# Antibody Fv designs against glutaminyl-tRNA synthetase

The target was glutaminyl-tRNA synthetase from the FCB group, possibly a single domain of it.

Target sequence (residues unprefixed): MHVVEASCGQCQFKMKDKKGCDLAVRLDGKAYFVDGTDIDDHGDAHSSAGFCNAIRKAEVTGKIKEGKFVATSFKLLPDAKK

Starting Fv (heavy chain H: and light chain L:, each numbered sequentially): VH: EVQLVQSGPELKKPGASVKVSCKASGYDFTKYFMNWVRQAPGQGLEWMGWIYTGDGEPTYADDFKGRFVFSLDTSVSTAYLQISSLKAEDTAVYYCERREGTDNWGQGTLVTVSS VL: DIQVTQSPSSLSASVGDRVTITCITSTDKYAEENWYQQKPGKVPKLLISGASYLLPGVPSRFSGSGSGTDFTLTISSLQPEDVATYYCLQIDDDTTTFGQGTKVEIK

Predicted starting complex, target first:
Amino acid sequence: MHVVEASCGQCQFKMKDKKGCDLAVRLDGKAYFVDGTDIDDHGDAHSSAGFCNAIRKAEVTGKIKEGKFVATSFKLLPDAKK
Amino acid sequence: EVQLVQSGPELKKPGASVKVSCKASGYDFTKYFMNWVRQAPGQGLEWMGWIYTGDGEPTYADDFKGRFVFSLDTSVSTAYLQISSLKAEDTAVYYCERREGTDNWGQGTLVTVSS
Amino acid sequence: DIQVTQSPSSLSASVGDRVTITCITSTDKYAEENWYQQKPGKVPKLLISGASYLLPGVPSRFSGSGSGTDFTLTISSLQPEDVATYYCLQIDDDTTTFGQGTKVEIK
């Protein structure tokens, strides 16, 4: 189980391998796109606290598979800005 | 709009096999885990395992390593549970569940194993 | 696999009573702890995720708390429609485990 940074990979982690706004996490200094859950499962990405506009913290479980973090659970934590 | 629709009830004899289907709709089937959960009559819920629909790799709980096999047909967004060499103690309702997102359950499939 | 002990296995209480159900786990390395309600003849329904997050539409008399190895579900004022079996669930990187269940009845 890890507390990780979570956000839109393209918007906030400069992951330009594909276009769009896809959920990503930064784990141990490296960013991964996420499967097992979807960006739209965790609120409005375009809101002020949403993943297009903020880096959030999350508690996650899962494994790295083929360069992706495959989450078995994903719990968004309260916004660190308060 | 997320729906998991399971195949109908099955009546089997000991030693037979059964294949339960779980057809998903309303979401991207290949992005999530599909869980299988057993509930014997009058008993609690047991997690049997999950399958990652992105690559079809199953994980089984210890008590379900053996006669229980998870599989997928991604062309029809369907997960399967196959049970071989059926025993009377396999009599139960079998559920599929997508836990992440809105937590959705199939309606359950009663499998009855009786001589 | 995680071992999860849920207690009590059953309880009988009056309408308006405060009810507490506990789950204790063999390890403190979870990402998530959930609570489910299953009414007779129905599929299970998620009430609480992440130990304390109450899902939309779930009555405010339900609450969850705890961390590490000890978790509780509380019904502050038991109602007739709360007759059900309640299950905790522990999730980690590799596995998931349900508690044995707590059957709640009105006396």
């Amino acid at each position: 189980m890890h507390v990780v940074e979570a956000s839109c990979g393209q918007c906030q982690f400069k992951m330009k391998d594909k276009k769009g706004c896809d959920l990503a996490v930064r784990l141990d200094g490296k960013a991964y796109f996420v499967d097992g859950t979807d960006i739209d499962d965790h609120g409005d990405a375009h809101s002020s606290a949403g993943f297009c506009n903020a880096i959030r913290k999350a508690e996650v479980t899962g494994k790295i598979k083929e360069g992706k973090f495959v989450a078995t659970s994903f719990k968004l934590l309260p916004d660190a800005k308060k | 709009e997320v729906q998991l629709v399971q195949s109908g009830p099955e009546l089997k004899k000991p030693g037979a096999s059964v294949k339960v289907s779980c057809k998903a709709s309303g979401y991207d089937f290949t992005k999530y885990f599909m869980n299988w959960v057993r509930q014997a009559p009058g008993q609690g819920l047991e997690w049997m395992g999950w399958i990652y629909t992105g690559d079809g790799e199953p994980t089984y709980a210890d008590d379900f390593k053996g006669r229980f096999v998870f599989s997928l047909d991604t062309s029809v967004s369907t997960a399967y549970l196959q049970i071989s060499s059926l025993k009377a103690e396999d009599t139960a309702v079998y559920y599929c569940e997508r836990r992440e997102g809105t937590d959705n359950w199939g309606q359950g499939t009663l499998v009855t194993v009786s001589s | 696999d995680i071992q999860v002990t849920q207690s009590p296995s059953s309880l009988s209480a009056s309408v308006g009573d405060r009810v507490t159900i506990t789950c204790i786990t063999s390890t403190d390395k979870y990402a998530e702890e959930n609570w489910y309600q299953q009414k007779p003849g129905k599929v299970p329904k998620l009430l609480i995720s992440g130990a304390s997050y109450l899902l939309p539409g779930v009555p405010s008399r339900f609450s969850g708390s705890g961390s590490g190895t000890d978790f509780t579900l509380t019904i502050s004022s038991l109602q007739p429609e709360d007759v059900a079996t309640y299950y905790c669930l522990q999730i980690d990187d590799d596995t998931t485990t349900f508690g044995q269940g707590t059957k709640v009845e009105i006396k």

All structures and outcomes here are a model's predictions, and none was verified by measurement.

## Design 1

The starting Fv, the first parent, was altered by H:Y52H and H:E100L. In CDR-H2, H:Tyr52 hydrogen-bonded to Asp35 and lay against Lys65 and Val70. In CDR-H3, H:Glu100 touched Thr37 and Ser73 and hydrogen-bonded to the Phe74 backbone.

The predicted grip on the target loosened, and the parent was kept. The model could not place the variant reliably. Histidine may have been too short to reach Asp35, and leucine cannot form a side-chain hydrogen bond, but the two effects could not be separated.

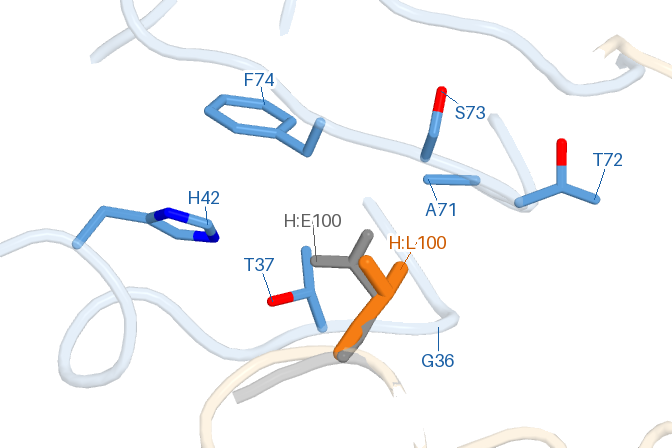
H:E100L near Thr37, Ser73 and Phe74, with the old side chain gray, the new one orange and target residues blue. Dashes in these pictures mark polar contacts in a single prediction; the text goes by what most predictions agree on, which may be fewer bonds.

## Design 2

H:W50Y changed a CDR-H2 tryptophan that rested on Thr72.

Per the model, the mutation probably impaired recognition of the target, so it was dropped. No dependable pose emerged. Tyrosine is smaller and carries a hydroxyl, and it may have covered Thr72 less well than the broad indole ring.

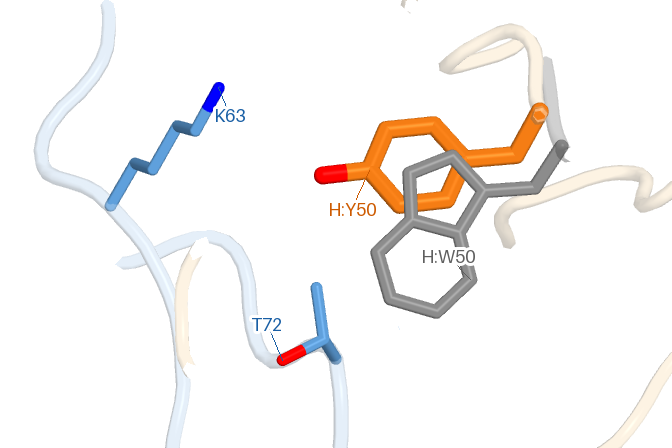
H:W50Y with target residues Lys63 and Thr72.

## Design 3

H:E100Y was paired with L:E32R. H:Glu100 contacted Thr37, Ser73 and the Phe74 backbone, while L:Glu32, in CDR-L1, also leaned on Ser73.

The pair was evaluated for its predicted effect on binding, and the call was unfavorable. The parent stayed, and the variant's position on the target was uncertain. Tyrosine could have crowded the surface around Ser73, or arginine could have been repelled by nearby Lys75.

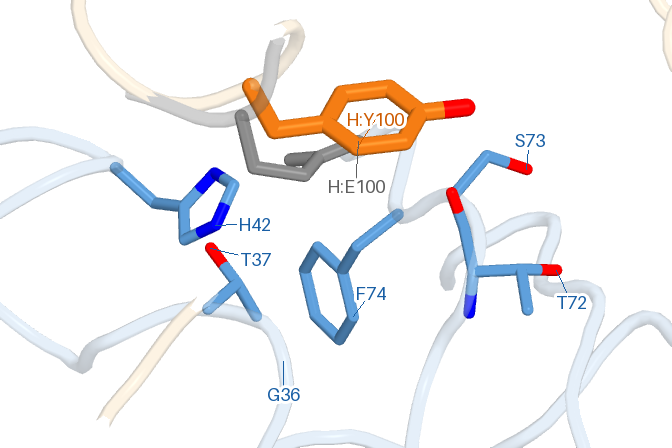
H:E100Y laid onto the parent's pose, near Thr37, Ser73 and Phe74.

## Design 4

L:A31F enlarged a CDR-L1 alanine that sat against Met1 and Thr61.

The predicted binding verdict was a worsening, and alanine was retained. Without a trustworthy pose the cause remained open, though a site already in contact with a methyl group may have had no room for a ring.

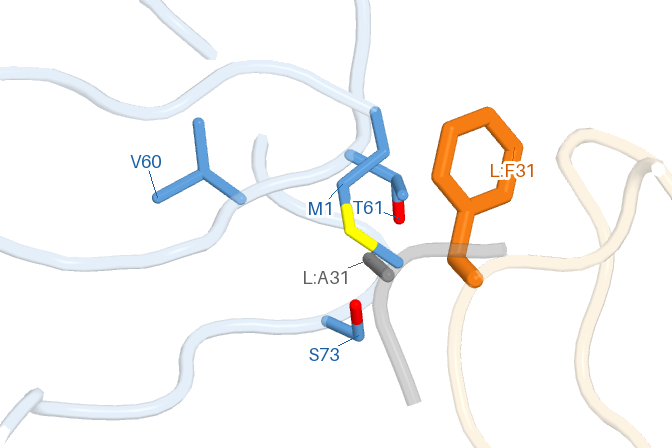
L:A31F among Met1, Val60, Thr61 and Ser73.

## Design 5

This design combined H:T30S and H:Y52E. H:Thr30, in CDR-H1, only grazed Asp35, whereas H:Tyr52 hydrogen-bonded to it and covered Lys65 and Val70.

The modelled hold on the target weakened, and neither mutation was kept. The complex was poorly defined. Glutamate would have set a negative charge beside Asp35 and removed the ring from Val70, a plausible cause, although the serine was not tested alone.

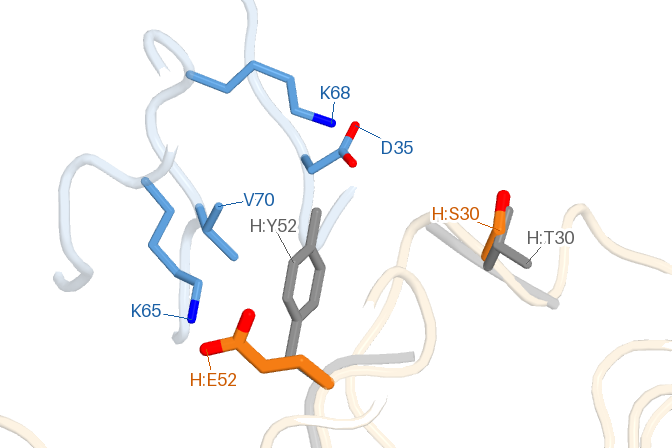
H:Y52E and H:T30S overlaid on the parent's pose, with Asp35, Lys65, Lys68 and Val70.

## Design 6

H:E57D shortened a CDR-H2 side chain that formed a salt bridge with Lys65.

According to the model, it probably enhanced recognition, and this design became the parent. H:Asp57 kept the salt bridge, while in CDR-L3, L:Ile91 gained contact with Thr72 and L:Asp94 packed against Lys63. The shorter, less flexible acid may have preserved the charge pair while letting the light chain settle closer.

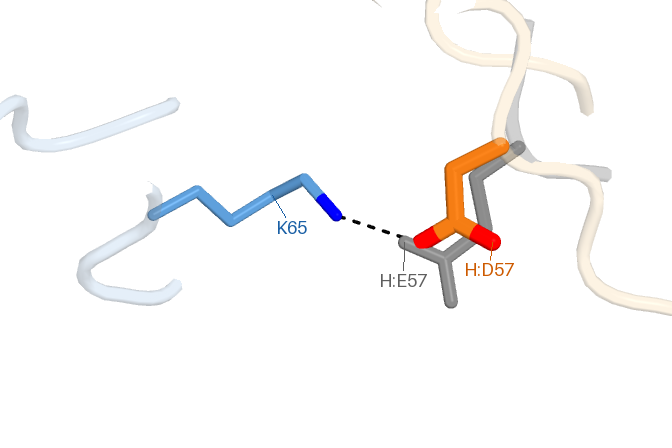
H:E57D beside Lys65.

## Design 7

L:D93Q replaced a CDR-L3 aspartate that lay against Gly62 and hydrogen-bonded to its backbone.

The call on predicted binding was strongly unfavorable, and the parent was unchanged. The model found no convincing arrangement. A backbone partner has little freedom to adjust, so the longer, neutral glutamine may have missed a bond that suited aspartate's reach and charge.

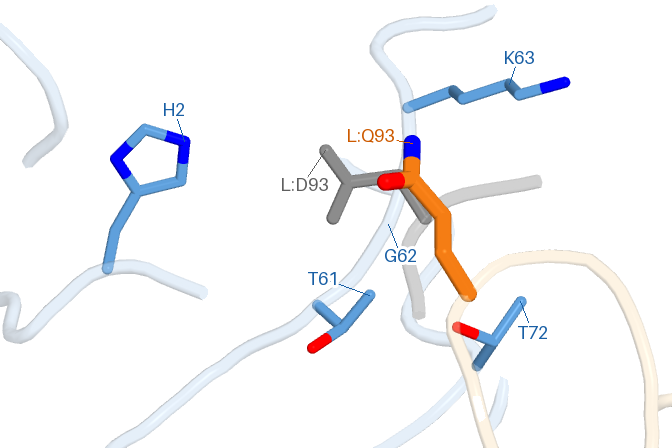
L:D93Q near His2, Thr61, Gly62 and Lys63.

## Design 8

L:I91N put an amide in place of the CDR-L3 isoleucine that touched Thr72.

The computed verdict was poorer binding, so isoleucine stayed. The variant could not be placed with confidence. As with H:W50Y, a more polar residue had replaced a large nonpolar one at Thr72, suggesting that this threonine favored hydrophobic cover.

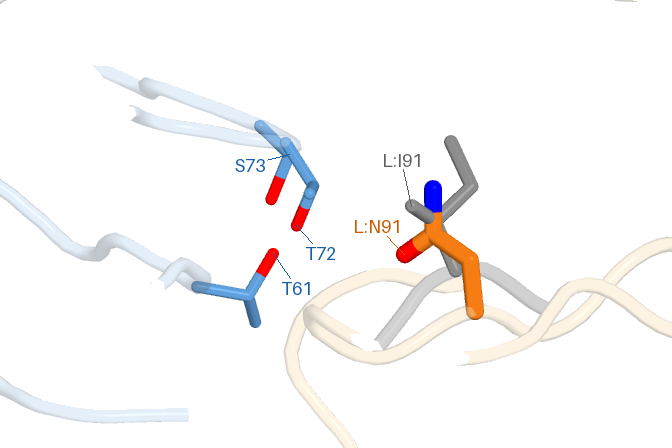
L:I91N superimposed on the parent's pose, with Thr61, Thr72 and Ser73.

## Design 9

The parent was altered by H:Y32W and H:Y52G. H:Tyr32, in CDR-H1, lay across Gly36 and Thr37 and hydrogen-bonded to Asp41. H:Tyr52 still contacted Asp35, Lys65 and Val70.

The predicted grip loosened greatly, and both mutations were discarded. No reliable complex was obtained. Tryptophan lacks the hydroxyl that probably served Asp41, and glycine removed a whole contacting side chain. Either or both could have been responsible.

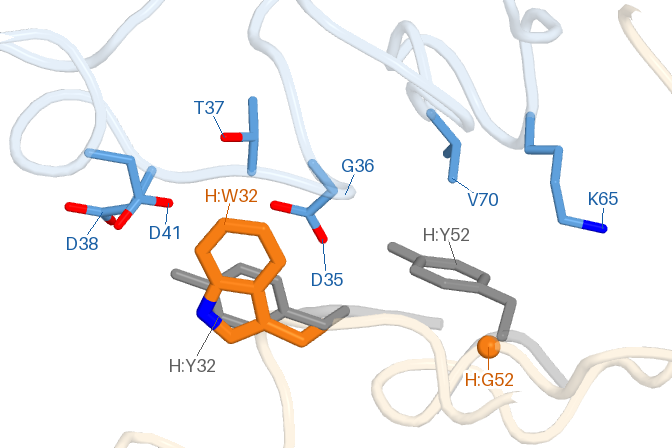
H:Y32W and H:Y52G laid onto the parent's pose, with Asp35, Gly36, Thr37, Asp41, Lys65 and Val70.

## Design 10

L:E32F came with L:D92N. L:Glu32 touched Ser73, and L:Asp92, in CDR-L3, hydrogen-bonded to Thr72 through its own backbone.

In the model, the pair probably improved recognition, and both mutations passed into the new parent. L:Phe32 spread over Met1, Glu59, Val60, Thr61, Ser73 and Lys75. L:Asn92 kept the backbone bond, while H:Lys31 lost some packing on Asp38. The ring's wider coverage of the target's strands was the likelier source of the gain, but neither mutation was isolated.

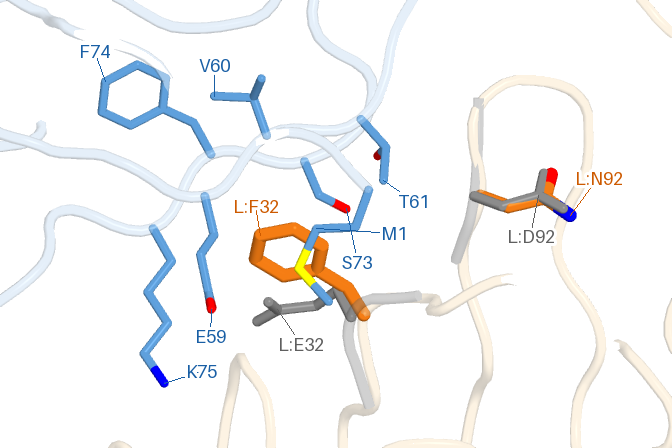
L:E32F and L:D92N with Met1, Glu59, Val60, Thr61, Ser73 and Lys75.

## Design 11

H:Y52G was combined with H:G101H. H:Tyr52 held Asp35, Lys65 and Val70, and H:Gly101, in CDR-H3, just brushed Thr37 and Asp41.

The predicted effect on binding was judged very unfavorable, and the parent stood. The binding mode was unresolved. Both designs containing H:Gly52 had now fared very poorly, which pointed to the missing side chain, though histidine may also have crowded CDR-H3.

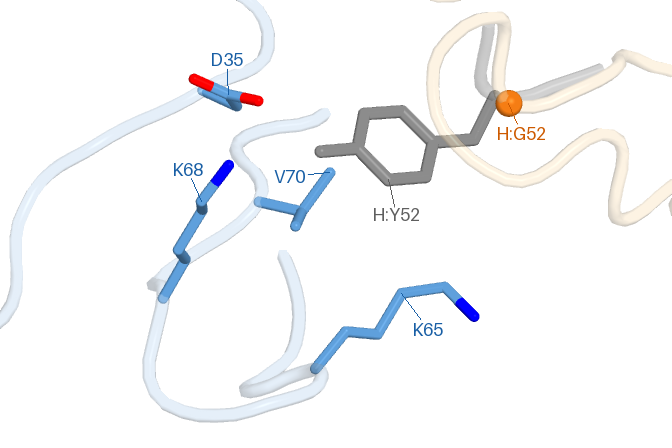
H:Y52G overlaid on the parent's pose, near Asp35, Lys65, Lys68 and Val70.

## Design 12

This design carried H:G101N and L:Y30W. H:Gly101 had only slight contact with Thr37 and Asp41, and L:Tyr30, in CDR-L1, rested on Met1.

The predicted binding verdict was steady, and the parent was kept. H:Asn101 hydrogen-bonded to His42, L:Trp30 remained on Met1, and L:Asp93 gained a hydrogen bond to His2. However, H:Tyr32 lost its Thr37 contact and Asp41 bond. H:Lys31 gave up its Asp38 salt bridge, touching Asp35 and approaching the like-charged Lys68. The gains and losses apparently cancelled.

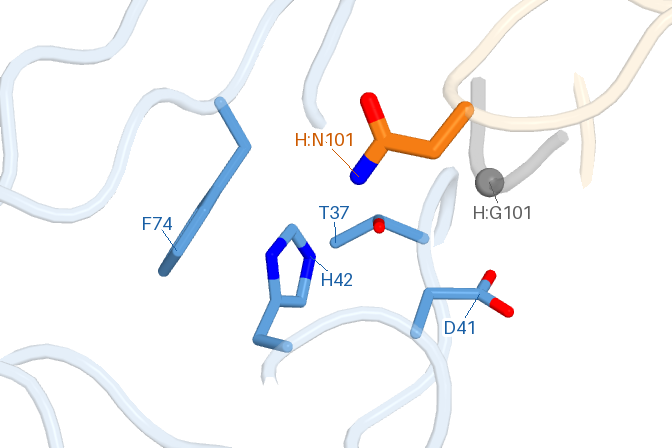
H:G101N with Thr37, Asp41, His42 and Phe74.

## Design 13

The parent was altered by H:T53A and H:E100I. H:Thr53, in CDR-H2, had no consistent target contact, and H:Glu100 by now touched only Ser73.

The modelled grip tightened, making this design the parent. H:Ile100 nestled against Thr37, Ala71, Thr72 and Ser73, and H:Lys31 gained contact with Asp35. H:Ala53 remained out of steady contact, so isoleucine's fit against these small residues was the likelier cause, although an indirect effect of alanine was possible. Leucine and tyrosine had fared worse here, but with other partner mutations and an earlier parent, so a preference for isoleucine's shape was not established.

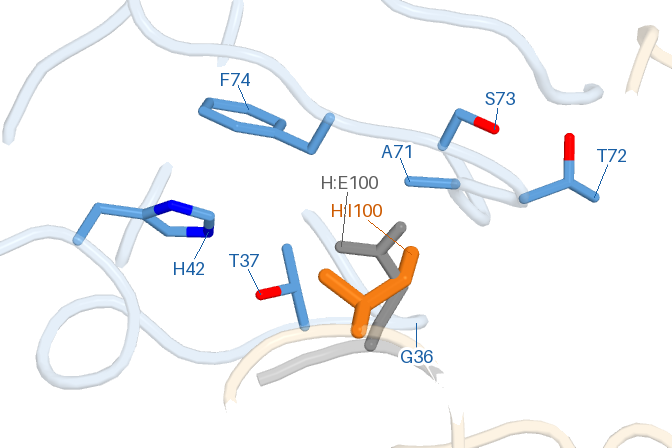
H:E100I among Thr37, Ala71, Thr72 and Ser73.

## Design 14

H:F33L was paired with H:Y52R. H:Phe33, in CDR-H1, covered Val70 and Thr72, while H:Tyr52 engaged Asp35, Lys65 and Val70.

Per the model, the pair probably left recognition intact, and the parent was not replaced. H:Leu33 reached only Val70. H:Arg52 also touched Val70 and formed a salt bridge with Asp35, but it came close to Lys65, which lost its salt bridge with H:Asp55.

Elsewhere, H:Lys31 left Asp35 and paired with Asp22, both it and H:Tyr32 packed on Asp38, and L:Phe32 lost Phe74. Unlike histidine, glutamate or glycine, arginine seemed long enough to serve both Asp35 and Val70, at an electrostatic cost near Lys65.

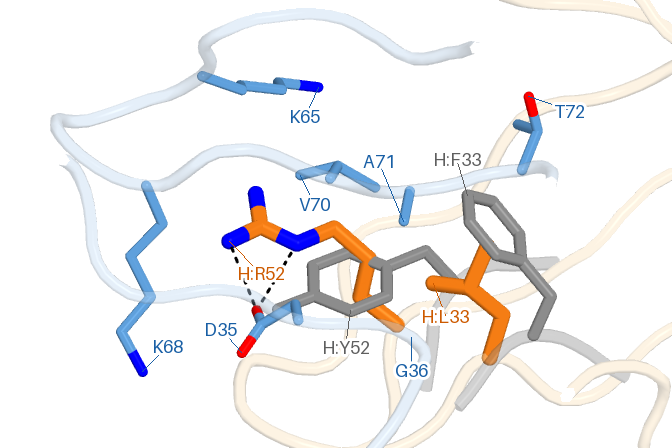
H:Y52R and H:F33L with Asp35, Lys65, Val70 and Thr72.

## Design 15

L:F32K exchanged the CDR-L1 ring, now lying on Ser73, Phe74 and Lys75, for a lysine.

The call on computed binding was sharply unfavorable, so phenylalanine was retained. L:Lys32 kept the Ser73 contact and gained both a salt bridge with Glu59 and a hydrogen bond to its backbone, but it no longer touched Phe74 or Lys75. Exposed polar bonds apparently could not repay the lost packing. This single mutation supported the ring's role in design 10 and was consistent with the arginine result in design 3.

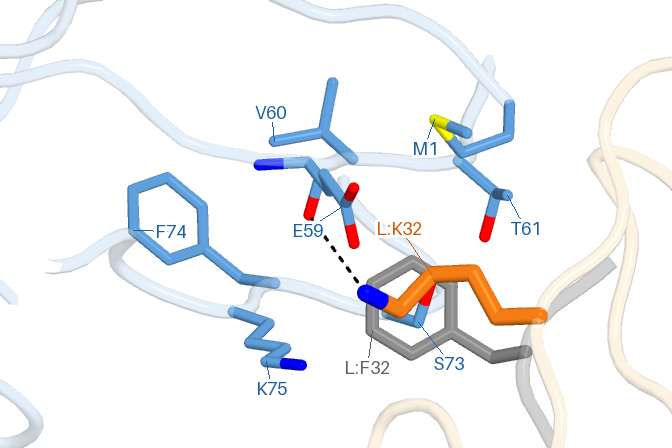
L:F32K near Glu59, Ser73, Phe74 and Lys75.

## Design 16

H:R99L was combined with L:S52D. H:Arg99, in CDR-H3, made no lasting target contact, and L:Ser52, in CDR-L2, only skimmed Lys75.

The predicted binding verdict was an improvement, and both mutations were carried forward. H:Leu99 joined the nonpolar residues on Thr72, and L:Asp52 formed a salt bridge with Lys75. H:Arg98 gained a salt bridge with Asp41, while H:Tyr32 lost packing there but kept its hydrogen bond. Both new side chains plausibly helped, though their shares were unknown.

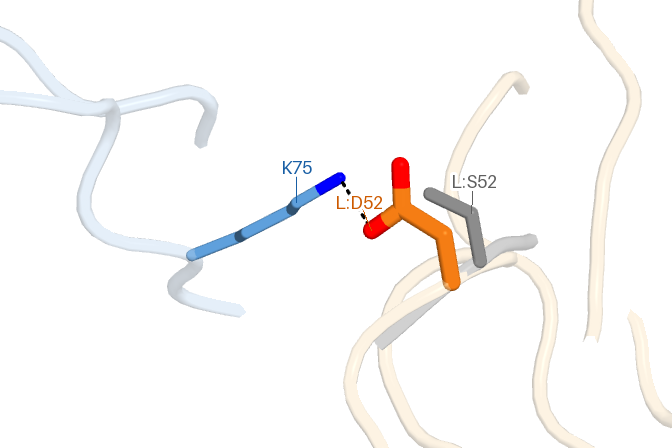
L:S52D beside Lys75.

## The best design and what the target favored

Design 16 was the best overall. It carried H:T53A, H:E57D, H:R99L, H:E100I, L:E32F, L:S52D and L:D92N. Its predicted binding was far better than that of the starting Fv, with moderate confidence in the modelled interface.

Final Fv: VH: EVQLVQSGPELKKPGASVKVSCKASGYDFTKYFMNWVRQAPGQGLEWMGWIYAGDGDPTYADDFKGRFVFSLDTSVSTAYLQISSLKAEDTAVYYCERLIGTDNWGQGTLVTVSS VL: DIQVTQSPSSLSASVGDRVTITCITSTDKYAFENWYQQKPGKVPKLLISGADYLLPGVPSRFSGSGSGTDFTLTISSLQPEDVATYYCLQINDDTTTFGQGTKVEIK

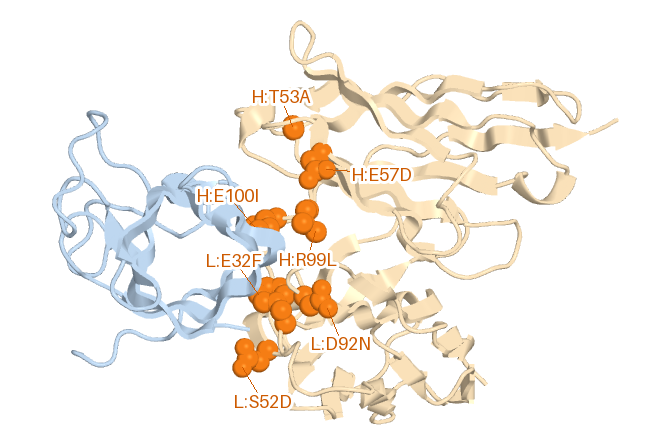
The final complex, with the target pale blue, the binder pale orange and side chains that differ from the start as orange spheres.

The predictions favored a nonpolar center over the strand from Val70 to Lys75. H:Phe33, H:Trp50, H:Leu99, H:Ile100 and L:Ile91 surrounded Thr72, and L:Phe32 covered Ser73, Phe74 and Lys75.

Around that center, they favored complementary charges. H:Asp55 and H:Asp57 met Lys65, L:Asp94 met Lys63, and L:Asp52 met Lys75, while H:Lys31 and H:Arg98 paired with Asp38 and Asp41. Hydrogen bonds joined H:Tyr52 to Asp35, H:Tyr32 to Asp41 and L:Asp93 to the Gly62 backbone. The main chains of H:Lys31, L:Lys29, L:Gly50 and L:Asn92 bonded to Gly36, Met1, Lys75 and Thr72, respectively.

The predictions argued against a bulky ring in place of L:Ala31, more polar substitutes for H:Trp50 or L:Ile91, a positive charge in place of L:Phe32, and glutamine in place of L:Asp93. Less certainly, because those mutations came in pairs, they disfavored short or acidic replacements for H:Tyr52. New polar bonds brought no predicted gain when they came at the expense of established contacts.